User: The target is the bacterial ATP-dependent Clp protease adapter protein ClpS.

Target sequence: MFNSDERLLMTAVAMPFWAGMTRPPGTEEDVEGDLSVRPADPELEEPPRYKVVLHNDDFTPMEFVVEVLQTFFYMDSEKAVQIMLAVHTQGKATCGIFTRDIAETKSHLVNEYARECQHPLLCDIDRAD

Starting minibinder: SNLTPAERAENARIRREIPKMVAKLDRDMAMLAAMGPSGPNMRKYAMPAEIKRILKKEAENYQ

Predicted complex (target, then binder):
Amino acid sequence: MFNSDERLLMTAVAMPFWAGMTRPPGTEEDVEGDLSVRPADPELEEPPRYKVVLHNDDFTPMEFVVEVLQTFFYMDSEKAVQIMLAVHTQGKATCGIFTRDIAETKSHLVNEYARECQHPLLCDIDRAD
Amino acid sequence: SNLTPAERAENARIRREIPKMVAKLDRDMAMLAAMGPSGPNMRKYAMPAEIKRILKKEAENYQ
């Protein structure tokens, strides 16, 4: 249990032993024994991870940044202030690491909320690996 | 302490930034108080005092 990315999404792997589509007729309409064929496809390992990144600007209030971190990333007050301090001192900071779909959704929701509140705060994603 | 020279320099930089951030929070709170209860619709943000307290606590980690 060491997986720092969305390990819950990776645990849904099931190997179907039934073979509706596992016997393409192109090569062997056959026959069985070929169930020992192993796909050697390393791209099927784990889904890529994406970090959600918050960027510093001179206009977004500190309180709003803390609110965003608490609301969308479920940080407590101390962690949220630590990350906000990192955004200020480093120019940007990672708020969390997720699968692509979740990271895109969180960055979109943060940006939408910031614009609704009339702040220029920018949240984007970047490949974690 | 066993901090490297680079780590000490980074800590010193952060220690200089925290008081600036605290002063900005103080100015923002004072500006809001001066506008009075019937001022323009301004969105108020929770807990500037708590953020200030936590920033001061965080400064202790950068000695």

Every structure and effect discussed here is predicted, and none comes from a binding measurement.

What happens on changing the binder's proline 48 to lysine and isoleucine 51 to valine?

Advisor: Both sit in helix 2, where Pro48 rests against the target's Glu63, and Ile51 against its Glu63, Val66 and Val81. The pair is computed to be favorable and becomes the reference, the design that subsequent variants build on and are compared with. Lys48 forms a salt bridge with Glu63, and the binder's Asp28 no longer lies near that like charge. Val51 gives up Val81, while the binder's Leu55 gains the target's Met84. Better charge pairing is a plausible reason, though neither substitution is tested alone.

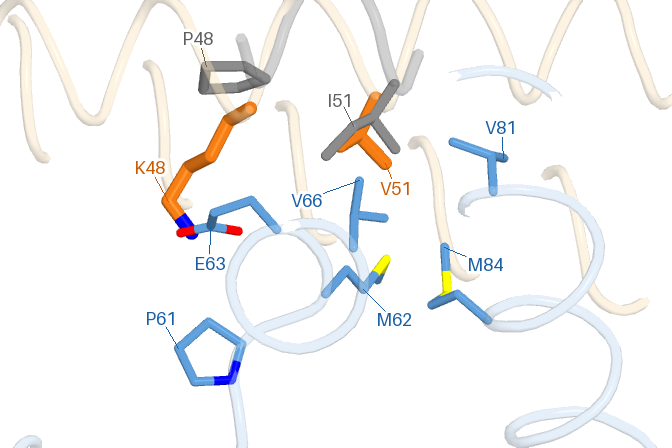
Proline 48 to lysine and isoleucine 51 to valine, with old side chains gray, new ones orange, and target residues, including Glu63, Val66 and Val81, blue. Dashes in these pictures mark polar contacts in a single prediction; the text counts only contacts that most of the models share.

User: What about methionine 21 to phenylalanine, in helix 1?

Advisor: Met21 nestles among the target's Met62, Met84, Leu85 and His88. This substitution is computed to be strongly unfavorable. Phe21 keeps the other partners but loses Met84, as does the binder's Leu55. A rigid ring probably cannot follow the surface as flexible methionine does.

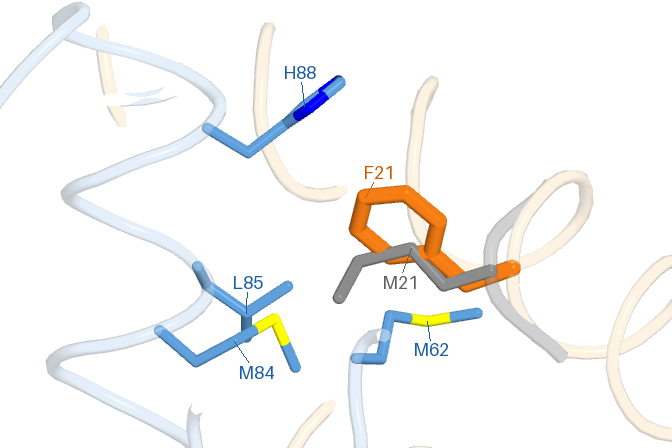
Methionine 21 to phenylalanine among target Met62, Met84, Leu85 and His88, with the old binder overlaid on the new pose.

User: And glutamate 17 to aspartate with isoleucine 54 to leucine?

Advisor: Glu17 hydrogen-bonds to the target's His88 and touches its Thr89, while Ile54 lies against its Ser77, Glu78 and Val81. The variant is computed to be neutral, so the reference stays. Asp17 keeps both neighbors without the hydrogen bond, Leu54 loses Glu78, and the binder's Glu10 gains a hydrogen bond to Thr89. These changes may be minor or may offset one another.

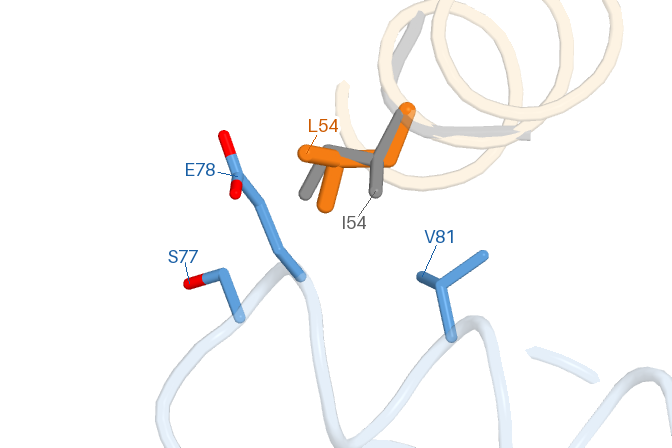
Isoleucine 54 to leucine beside target Ser77, Glu78 and Val81, with the old binder overlaid on the new pose.

User: How does glutamate 58 to aspartate fare?

Advisor: Glu58, in helix 2, touches and hydrogen-bonds to the target's Gln82. Shortening it is computed to make no real difference. Asp58 only grazes the target's Val81 and Gln82, which suggests that the hydrogen bond contributes little.

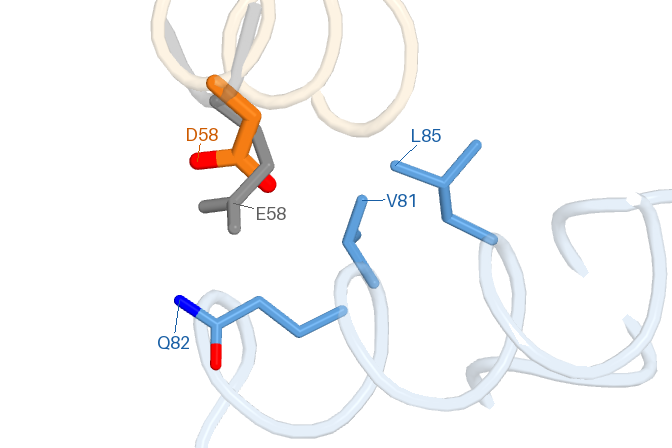
Glutamate 58 to aspartate near target Val81, Gln82 and Leu85.

User: What does glutamate 17 to arginine do?

Advisor: Glu17 has its hydrogen bond to the target's His88 and its contact with Thr89. The charge reversal is computed to be neutral. Arg17 bonds to the backbone of His88 and still meets Thr89, so the sign of the charge seems unimportant here.

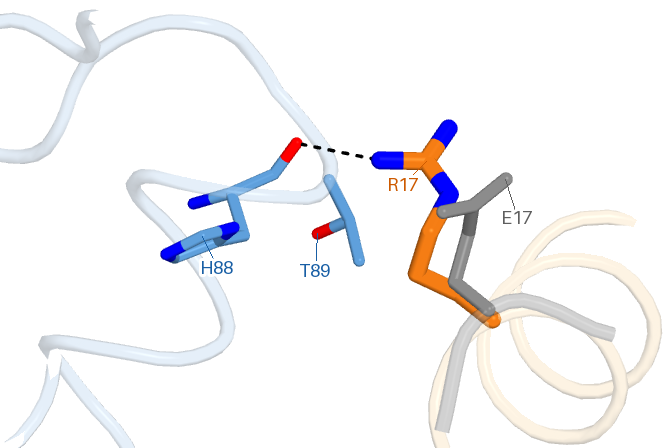
Glutamate 17 to arginine beside target His88 and Thr89.

User: Suppose we change glutamate 10 to glutamine and methionine 47 to histidine?

Advisor: Glu10 brushes the target's Thr89 and Gln90, and Met47 leans on its Glu63. Together the substitutions are computed to leave things about level. Gln10 hydrogen-bonds to Thr89 and contacts Gln90, and His47 keeps Glu63. However, the binder's Lys57 loses its salt bridge to the target's Glu78, and its Ile14 and Tyr62 leave the target's Leu85. Gains and losses may cancel.

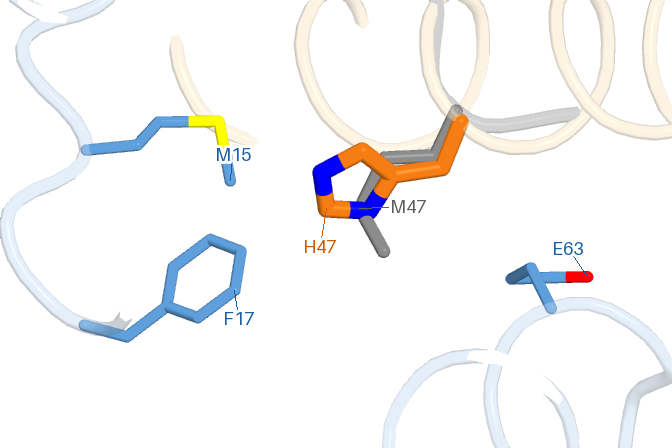
Methionine 47 to histidine near target Met15, Phe17 and Glu63, with the old binder overlaid on the new pose.

User: What about tyrosine 62 to phenylalanine?

Advisor: The binder's Tyr62 lies against the target's Leu85. Removing its hydroxyl is computed to be neutral. Phe62 makes the same contact, for which the ring apparently suffices.

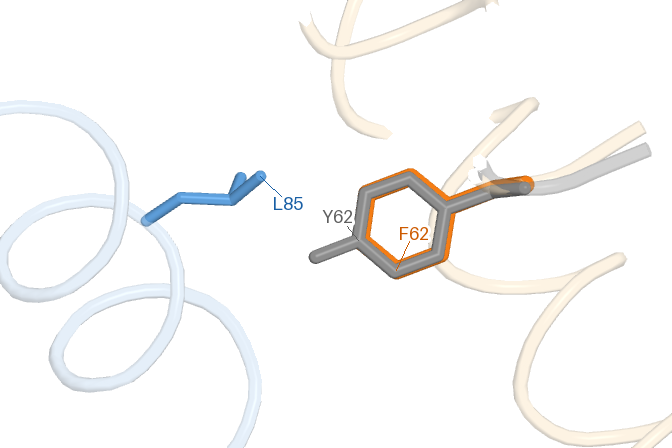
Tyrosine 62 to phenylalanine beside target Leu85.

User: And glutamate 10 to threonine?

Advisor: Glu10, in helix 1, only skims the target's Thr89 and Gln90. No appreciable change is computed. Thr10 just reaches Gln90, consistent with a peripheral position that accepts various polar side chains.

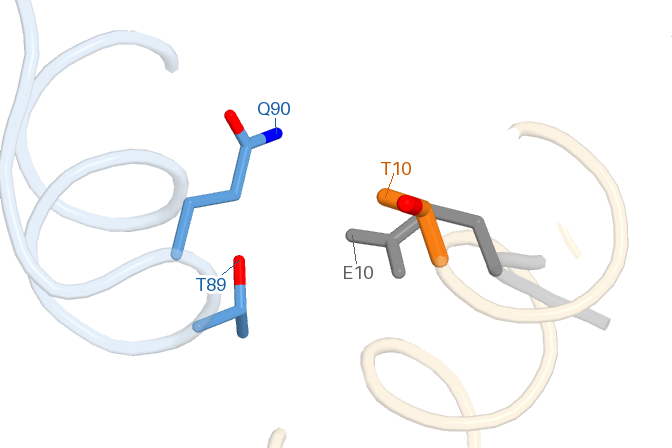
Glutamate 10 to threonine near target Thr89 and Gln90.

User: What comes of leucine 25 to phenylalanine with lysine 48 to arginine?

Advisor: Leu25 presses on the target's Met62, and Lys48 pairs with its Glu63. This combination is computed to be highly unfavorable. Phe25 still touches Met62 and Arg48 keeps the salt bridge, while the binder's Val51 loses Glu63. The contacts hardly explain so large an effect. Crowding by either larger side chain is possible.

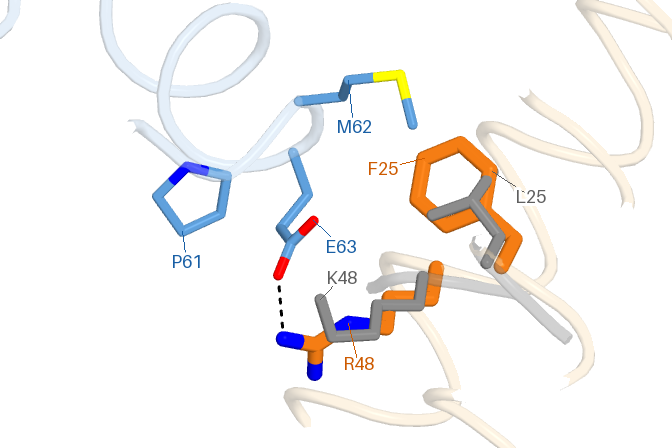
Leucine 25 to phenylalanine and lysine 48 to arginine near target Pro61, Met62 and Glu63.

User: How about lysine 44 to phenylalanine with leucine 55 to valine?

Advisor: In helix 2, Lys44 has no lasting target contact, whereas Leu55 covers the target's Val81, Met84 and Leu85. The variant is computed to be strongly unfavorable. Phe44 finds no stable partner, and Val55 scarcely reaches Val81 and Met84. The binder's Ile14 and Ile18 lose Leu85, and its Glu58 comes near the target's like-charged Glu78. An underfilled hydrophobic patch is the likelier cause, although the substitutions are not separated.

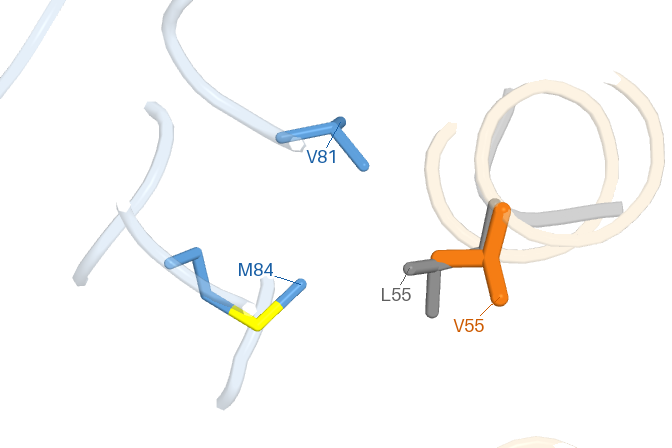
Leucine 55 to valine beside target Val81 and Met84, with the old binder overlaid on the new pose.

User: What happens with lysine 56 to glutamate?

Advisor: Lys56, also in helix 2, makes no consistent contact with the target. The swap is computed to be neutral. Glu56 makes none either, so its charge probably matters little to the interface.

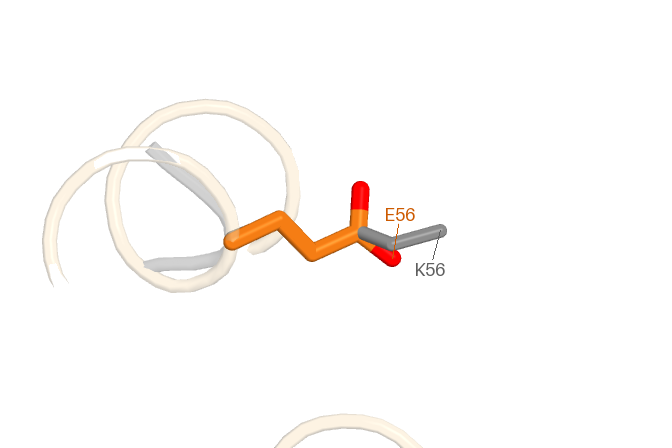
Lysine 56 to glutamate, with no target residue close enough to draw.

User: And glutamate 17 to phenylalanine?

Advisor: Glu17 hydrogen-bonds to the target's His88 and rests on its Thr89. This one is computed to be unfavorable by a wide margin. Phe17 touches both, but the binder shifts, and its Met21 and Leu55 lose the target's Met84. Aspartate also lacks the hydrogen bond and is tolerated, so the likelier problem is a bulky nonpolar ring disturbing the central packing.

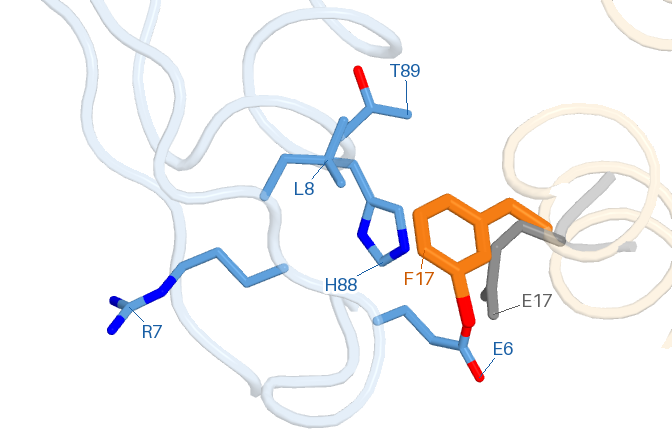
Glutamate 17 to phenylalanine near target Glu6, Arg7, Leu8, His88 and Thr89, with the old binder overlaid on the new pose.

User: What does arginine 13 to serine do?

Advisor: Arg13, in helix 1, lies on the target's Thr89 and hydrogen-bonds to its backbone. The computed result is essentially unchanged. Ser13 has no persistent target contact, so that interaction appears dispensable.

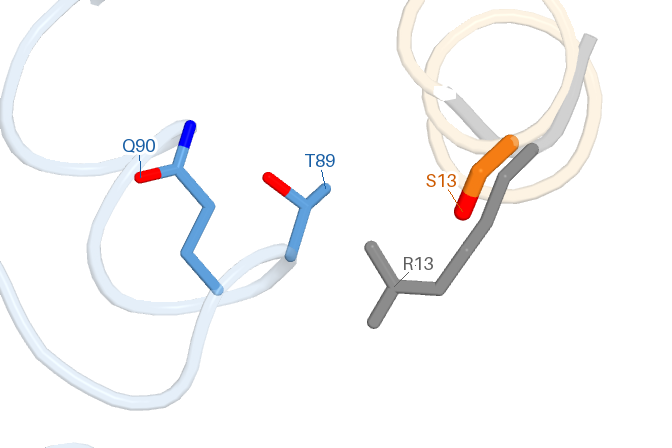
Arginine 13 to serine near target Thr89 and Gln90.

User: How does methionine 21 to threonine fare?

Advisor: Met21 spans the target's Met62, Met84, Leu85 and His88. Threonine here is computed to be very unfavorable. It retains only Met62, and the binder adopts a different pose. Taken with the phenylalanine variant, this suggests that the site needs both reach and flexibility.

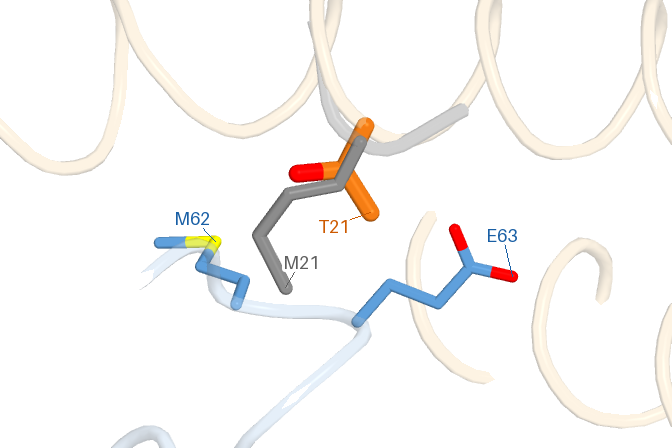
Methionine 21 to threonine near target Met62 and Glu63, with the old binder overlaid on the new pose.

User: What about proline 19 to alanine?

Advisor: Pro19 lies within helix 1 and has no lasting target contact. The substitution is computed to be favorable, and this variant becomes the reference. Ala19 has no regular partner either, and the binder's Ile14 and Tyr62 lose the target's Leu85, so contacts do not explain the gain. Proline lacks the backbone amide hydrogen used in helical hydrogen bonding, and alanine may steady the helix that carries Met21.

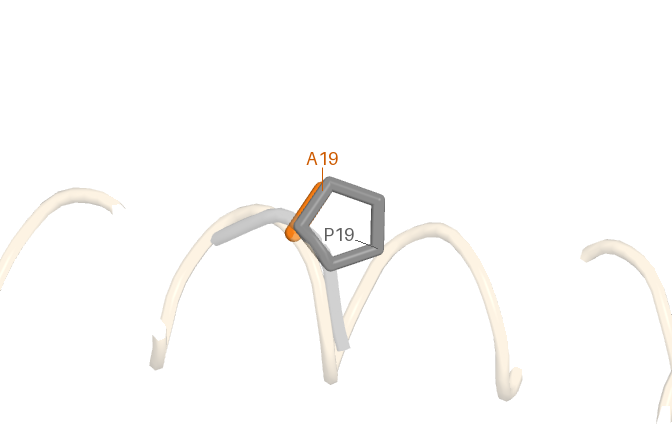
Proline 19 to alanine, with no target residue close enough to draw.

User: And methionine 21 to leucine with leucine 55 to phenylalanine?

Advisor: Met21 contacts the target's Met62, Met84, Leu85 and His88, and Leu55 now touches its Val81 and Met84. The pair is computed to be unfavorable. Leu21 keeps only Met62 and His88, while Phe55 spreads across Met62, Val81, Met84 and Leu85. The ring may fail to make up for methionine's reach, or may itself fit poorly.

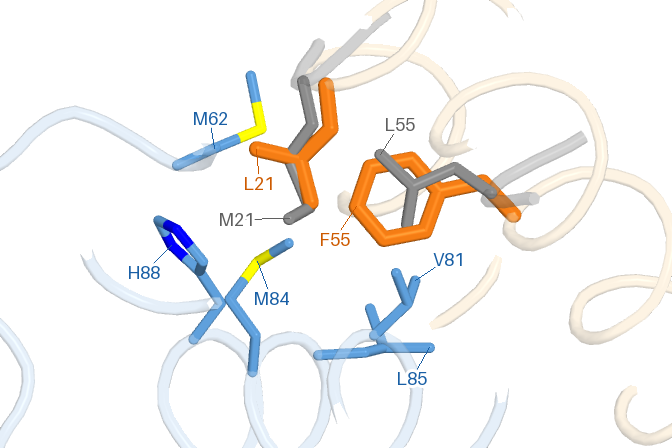
Methionine 21 to leucine and leucine 55 to phenylalanine among target Met62, Val81, Met84, Leu85 and His88.

User: Which design comes out best, and what does this target want from a binder?

Advisor: The best carries proline 19 to alanine, proline 48 to lysine and isoleucine 51 to valine. It is computed to be far more favorable than the start, and its interface is predicted with confidence.

Final sequence: SNLTPAERAENARIRREIAKMVAKLDRDMAMLAAMGPSGPNMRKYAMKAEVKRILKKEAENYQ

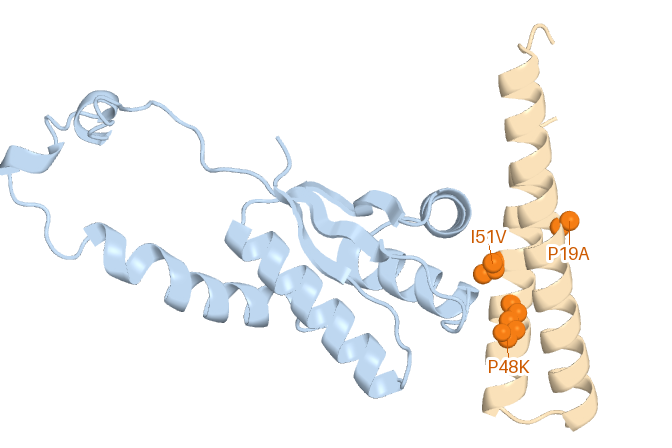
The final complex, with the target pale blue, the binder pale orange, and side chains that differ from the start as orange spheres.

The predictions favor a closely fitted hydrophobic center over the target's Met62, Val81, Met84 and Leu85. On the binder, that means long, flexible methionine at 21 and leucine at 55, supported by Ile18, Leu25 and Ile54. Beside the target's Glu63 they favor positively charged Lys48 together with compact Val51, and within helix 1 they prefer alanine to proline at 19.

The rim looks more permissive. Binder positions 10, 13, 56 and 58 accept other polar residues, and 17 accepts either charge. The predictions argue against phenylalanine at 17 and against phenylalanine or threonine at 21. They also disfavor Phe25 with Arg48, Phe44 with Val55, and Leu21 with Phe55, which suggests caution in changing side-chain size or shape at the center of the interface.